# Shaping a nanobody against a worm cyclophilin

The target is the cyclophilin-type domain of peptidyl-prolyl cis-trans isomerase 4 from Caenorhabditis elegans.

Target sequence: KNAFVRLVTNFGPLNLELFAPKVPKACENFITHCSNGYYNNTKFHRLIKNFMLQGGDPTGTGHGGESIWDKPFSDEFISGFSHDARGVLSMANKGSNTNGSQFFITFRPCKYLDRKHTIFGRLVGGQDTLTTIEKLETEEGTDVPMVSVVIMRAEV

Starting nanobody, numbered sequentially along the chain: QVQLQESGGGLVQAGGSLRLSCTTSGFTFSDYAMSWFRQAPGEEREFVGAISLDGDFTDYADSVKGRFTISRDNAKNTFYLQMNSLKTEDTAVYYCAKSDDSLISRRTDFYDYWGQGTQVTVSS

The predicted pose of the binder on its target:
Amino acid sequence: KNAFVRLVTNFGPLNLELFAPKVPKACENFITHCSNGYYNNTKFHRLIKNFMLQGGDPTGTGHGGESIWDKPFSDEFISGFSHDARGVLSMANKGSNTNGSQFFITFRPCKYLDRKHTIFGRLVGGQDTLTTIEKLETEEGTDVPMVSVVIMRAEV
Amino acid sequence: QVQLQESGGGLVQAGGSLRLSCTTSGFTFSDYAMSWFRQAPGEEREFVGAISLDGDFTDYADSVKGRFTISRDNAKNTFYLQMNSLKTEDTAVYYCAKSDDSLISRRTDFYDYWGQGTQVTVSS
């Protein structure tokens, strides 16, 4: 059965459905990190209007974060899954089979990411939260929100 | 072994055009986002624009929107910056940069390899 996680942010909730039966590694990694508080007080460090919102790095730098296994884990590309809508939940990486803890939520269809990033869920509530976050200003010449967007806690 | 080489820089009159090229090798070009940055004397590197791995999504700094166009040719492992309606404030060294993943960014620290740069000088 699919799992559900609520990320409680300082701008409101993001309610996520996770495709656990079909994408078991990425989902286990995310759920376990949420249950253990790994994402608590972490920022969404990269916001690109009309593209995506990225976070899941406890260092806040964009260069950190580890999987629950303390090593990168493999991609899970499922037939029929596509970055074809707003609200797709997907793993960030640094190339093939380098998944750690970082993830992003799309603001728009990004099909060119298909089979490059593991899709493991979708937003099922909190579209108003996502829209509010998308409208935030970022520092000139960067992707960093001027007002921090923080995961205060994750509810599994 | 990752190599990025810019070319096409030079001296041009204000209002003119230049086309920069970045030839790449040593990596699977079509798997990575690419970006152009520039640096004027005494200033920090400034984002110019970025392009997604398939070329369908582009992001541009406000200062160059409508004047500059980024494109890529994945078959030739090359991406380009077409600069039109050039202004004296566009004078800078222009760098191409390879993203460390498939996602675009305006932040320099998300680019792991950089070219040597090519000088663009716009005279009035």

All structures and binding effects described here come from a structure prediction model, not from laboratory measurements.

## Round 1: What does D54F/D109I do?

Prediction: The modelled interaction gets much weaker, so the starting design remains the parent sequence. Binder D54, in CDR2, rests against target Y112, while D109, in CDR3, hydrogen-bonds to target H63. With both made hydrophobic, the nanobody cannot be placed reliably. Losing a polar partner for H63 may matter, but neither change is tested alone.

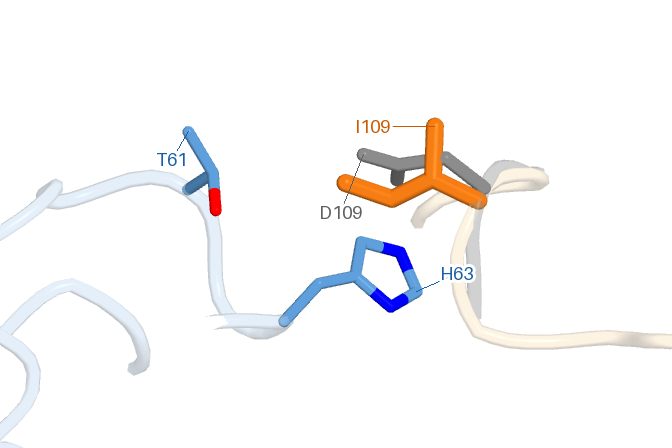
D109I beside target T61 and H63, with the old side chain gray, the new one orange and target residues blue. Each close-up shows one of several predicted models, with close polar atoms joined by dashes; the text counts only contacts that most of the models share.

## Round 2: How does D101E/S102N/D109E fare?

Prediction: This trio weakens the modelled interaction and is dropped. The longer binder E101 forms salt bridges with target R46 and K94, which D101 only grazes. However, binder positions 102 and 109 lose their hydrogen bonds to target H117 and H63, respectively, while staying in contact. Those losses may outweigh the new charge pairs.

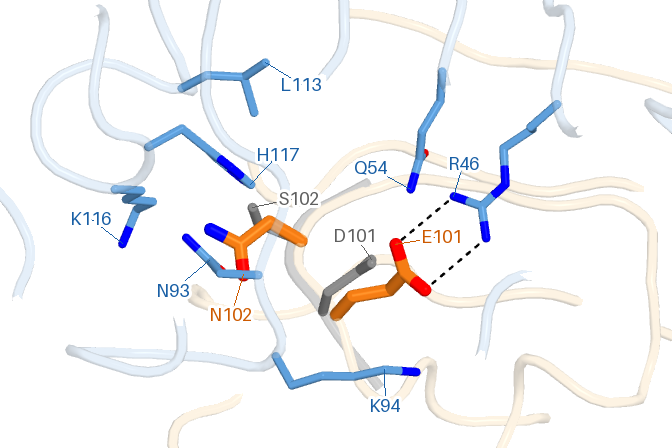
D101E/S102N among target residues including R46, K94 and H117.

## Round 3: What about D101E/R106H/D109E?

Prediction: The modelled interaction gets stronger, making this the new parent sequence. Binder E101 again reaches target R46, and E109 again touches target H63 without hydrogen bonds. Binder H106 keeps the arginine's backbone hydrogen bond to target D143 and trades contact with G141 for I48. Next door, binder R107 leaves the backbone of target T61 and forms a salt bridge with D143.

Since round 2 shares both glutamates, the difference lies in adding H106, retaining S102, or both.

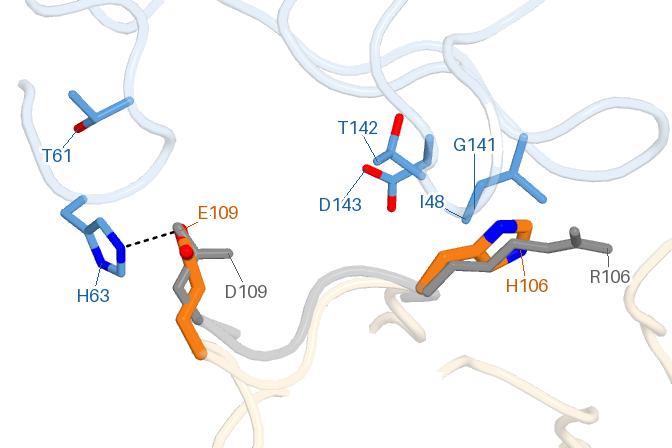
R106H/D109E near target I48, H63, T142 and D143.

## Round 4: What happens with S52G/F110Y?

Prediction: A much weaker modelled interaction leaves the parent sequence in place. Glycine at binder position 52 gives up most of the serine's contact with target Y112. Binder Y110 lies against target R46 instead of G62 and H63, and binder E109 loses H63 too. Two separate patches loosen, and either could be responsible.

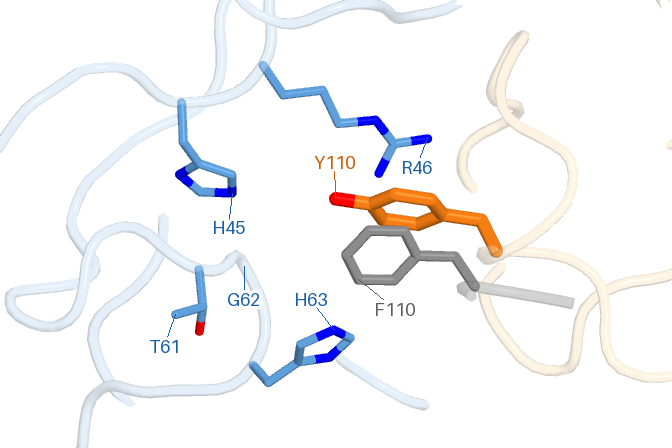
F110Y with target H45, R46, T61, G62 and H63.

## Round 5: What is the effect of R107G?

Prediction: The modelled interaction becomes much weaker, and the arginine stays. Binder R107 forms a salt bridge with target D143 and leans on V144, whereas glycine only brushes that loop. The arginine also sits near the positive charge of target R46, but its contacts appear to be worth more than any repulsion costs. Glycine may also make CDR3 floppier.

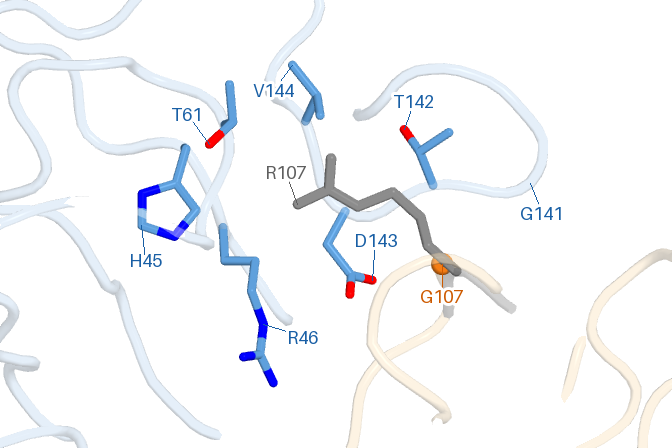
R107G near target R46, D143 and V144.

## Round 6: Does T108S make a difference?

Prediction: The modelled interaction strengthens, and S108 joins the parent sequence. Neither threonine nor serine at this binder position touches the target consistently, so the contacts do not explain the gain from removing a methyl group.

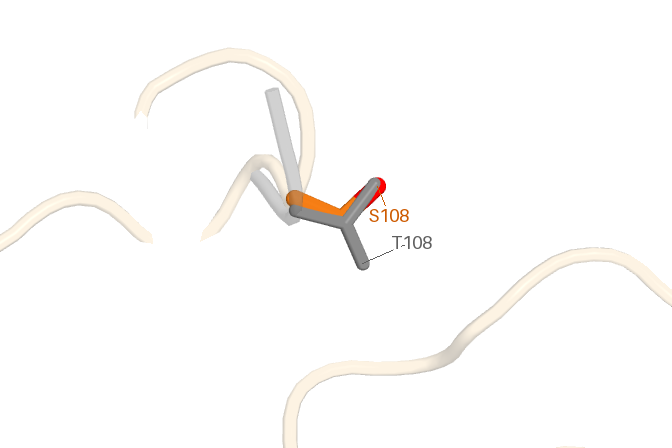
T108S, with no target residue close enough to be drawn.

## Round 7: Where does D59N/S102N lead?

Prediction: The pair gives a stronger modelled interaction, and both changes are carried forward. Binder N102 keeps the serine's contact with target H117 and adds K116. Binder N59 sheds a negative charge and stays peripheral, skimming target K49 as well as I48.

Either change could supply the gain. S102N also appears in the weaker design of round 2, but there it replaces a serine that hydrogen-bonds to target H117, a bond already absent here.

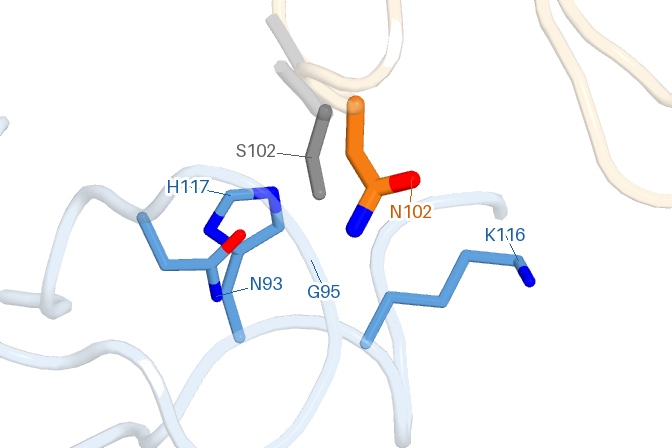
S102N beside target N93, G95, K116 and H117.

## Round 8: What comes of E101D/L103I/F110Y?

Prediction: The modelled interaction weakens sharply, and none of the three is kept. Binder D101 retains the salt bridge to target R46. Binder I103 gains target R46 and M52 but loses L113, while Y110 adds a hydrogen bond to the backbone of target T61. Nearby, binder I104 loses target F51, and binder H106 loses target I48. The new contacts may not make up for the disturbed hydrophobic packing.

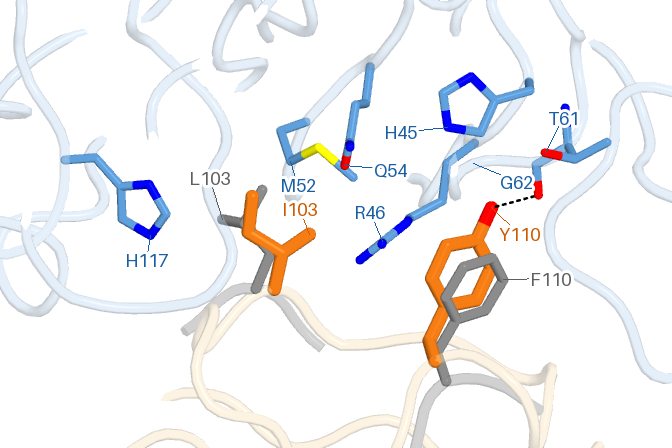
L103I/F110Y among target residues including R46, M52, T61 and H117.

## Round 9: How does I104F compare?

Prediction: The modelled interaction is essentially unchanged, so the parent sequence keeps isoleucine. Both side chains sit against target I48 and F51. The backbone hydrogen bond to target R46 moves from binder position 104 to L103. This spot seems to accept either a branched or an aromatic hydrophobic group.

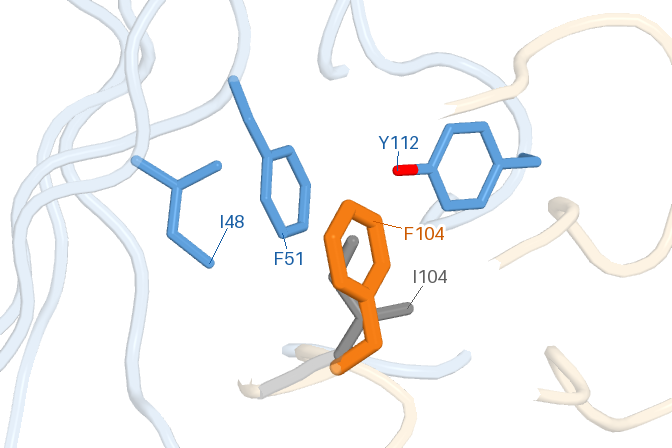
I104F with target I48, F51 and Y112.

## Round 10: What does E101G/N102H/H106D do?

Prediction: The modelled interaction is far weaker, and the changes are discarded. In the parent sequence, these binder positions engage target R46, H117 and D143, respectively, but the variant has no dependable placement. Glycine cannot form the salt bridge to R46, and aspartate would put a negative charge near D143. Both are plausible causes, though neither is isolated.

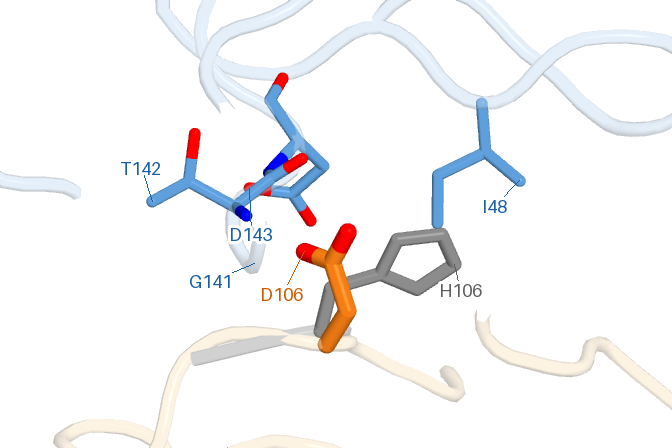
H106D near target I48, G141, T142 and D143.

## Round 11: What happens with the reversal H106R?

Prediction: Restoring arginine makes the modelled interaction much weaker, so histidine stays. Binder R106 keeps the backbone hydrogen bond to target D143 and adds a bond to the backbone of T142, but loses I48. Elsewhere, binder L103 loses target A92, and E109 loses a hydrogen bond it has by now formed with target H63. This single change supports a role for histidine, perhaps through its ring resting on I48.

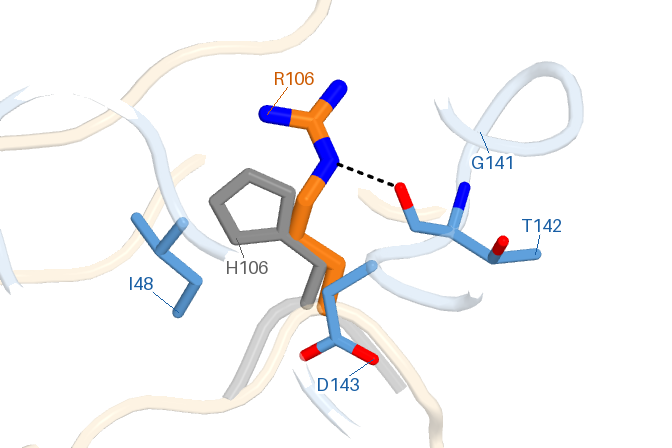
H106R beside target I48, G141, T142 and D143.

## Round 12: How does L103V fare?

Prediction: Valine greatly weakens the modelled interaction and is not adopted. Binder L103 nestles among target F51, A92, F104, L113 and H117. Valine keeps F51 and F104 and picks up M52, but loses the other three. One carbon shorter, it probably leaves this largely hydrophobic pocket underfilled.

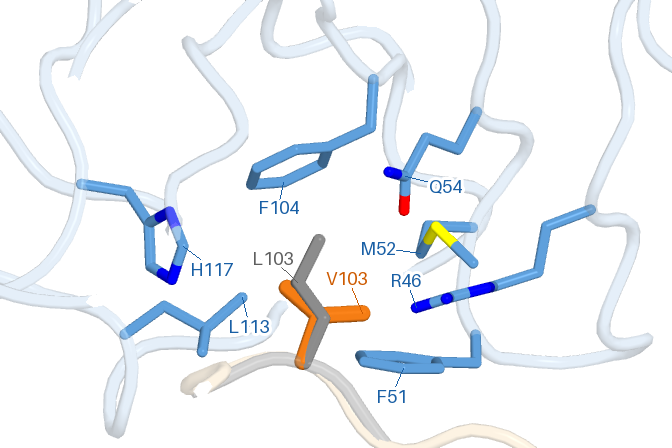
L103V among target residues including F51, M52, F104, L113 and H117.

## Round 13: What is the effect of D54G?

Prediction: The modelled interaction gets weaker, and the parent sequence stands. Binder D54 makes only glancing contact with target Y112, and glycine makes no lasting contact at all. So small a difference hardly explains the result, although glycine could alter the shape or flexibility of CDR2.

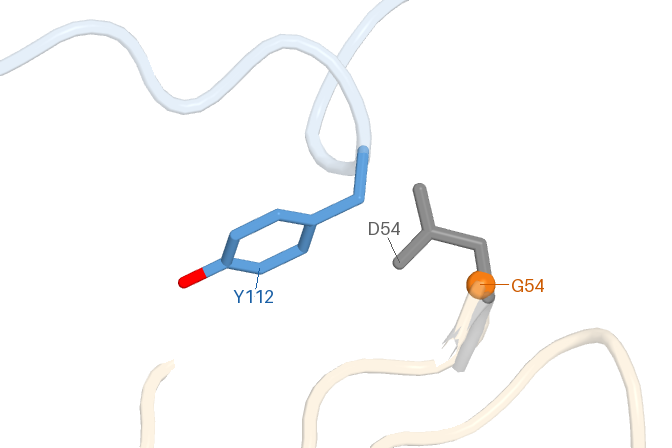
D54G next to target Y112.

## Round 14: What about H106W?

Prediction: The modelled interaction holds about steady, and histidine is retained. Binder W106 preserves the contacts with target I48, T142 and D143, including the backbone hydrogen bond. It adds target G141, while binder R107 loses T142. Together with round 11, this suggests that a ring reaching I48 matters more than the ring's size.

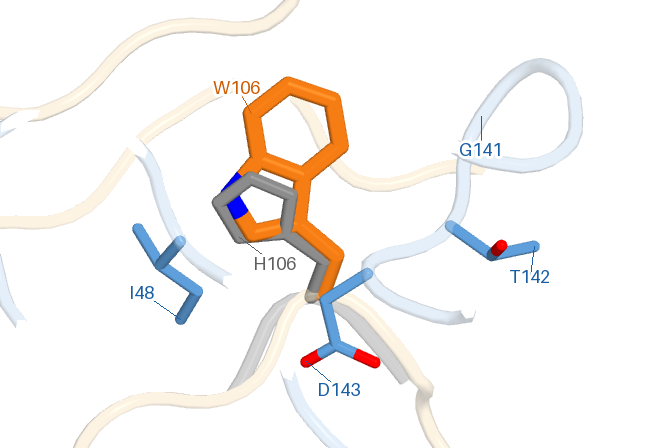
H106W with target I48, G141, T142 and D143.

## Round 15: Where does F57Y/N102A/F110Y lead?

Prediction: The result is a much weaker modelled interaction, so the parent sequence is kept. Binder Y57 holds on to target F51, R108 and Y112 and adds a hydrogen bond to the backbone of N50. Binder A102 still touches target K116 and H117, while Y110 exchanges target G62 for R46. Every design containing F110Y does poorly and brings that ring against R46, which makes it a suspect, but it is never tested alone.

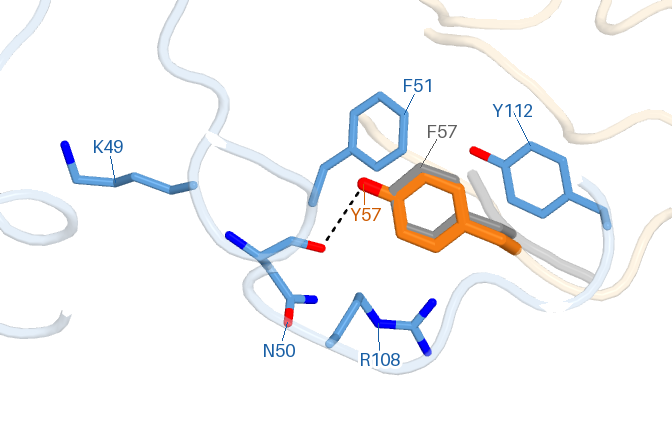
F57Y near target N50, F51, R108 and Y112.

## What this target wants from a binder

The best design is the one from round 7. It carries D59N/D101E/S102N/R106H/T108S/D109E, and its modelled interaction is much stronger than that of the starting nanobody, with a confidently predicted interface.

Final sequence: QVQLQESGGGLVQAGGSLRLSCTTSGFTFSDYAMSWFRQAPGEEREFVGAISLDGDFTNYADSVKGRFTISRDNAKNTFYLQMNSLKTEDTAVYYCAKSDENLISHRSEFYDYWGQGTQVTVSS

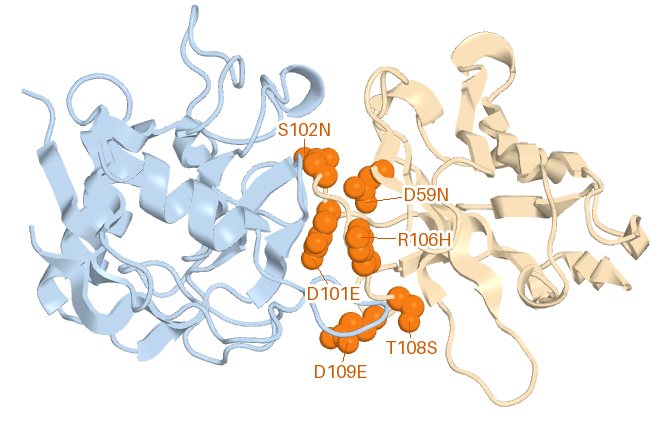
The final complex, with the target pale blue, the binder pale orange and side chains that differ from the start as orange spheres.

CDR3 carries most of the interface. The predictions favor leucine at binder position 103, filling the pocket around target F51, L113 and H117, and a hydrophobic neighbor at 104, either isoleucine or phenylalanine. At 106 they favor a histidine or tryptophan ring against target I48.

Around that core, the favored design pairs opposite charges: binder E101 with target R46, and binder R107 with target D143, which also takes a hydrogen bond from binder S105. Binder N102 meets target K116 and H117, while binder E109 and F110 cover target H63. In CDR2, S52, L53 and F57 gather around target Y112. Serine is preferred to threonine at binder position 108, despite having no steady contact.

The predictions disfavor valine at 103, arginine at 106 and glycine at 54 or 107. Tyrosine at 110 and aspartate at 106 also look risky, though that evidence comes only from combined changes.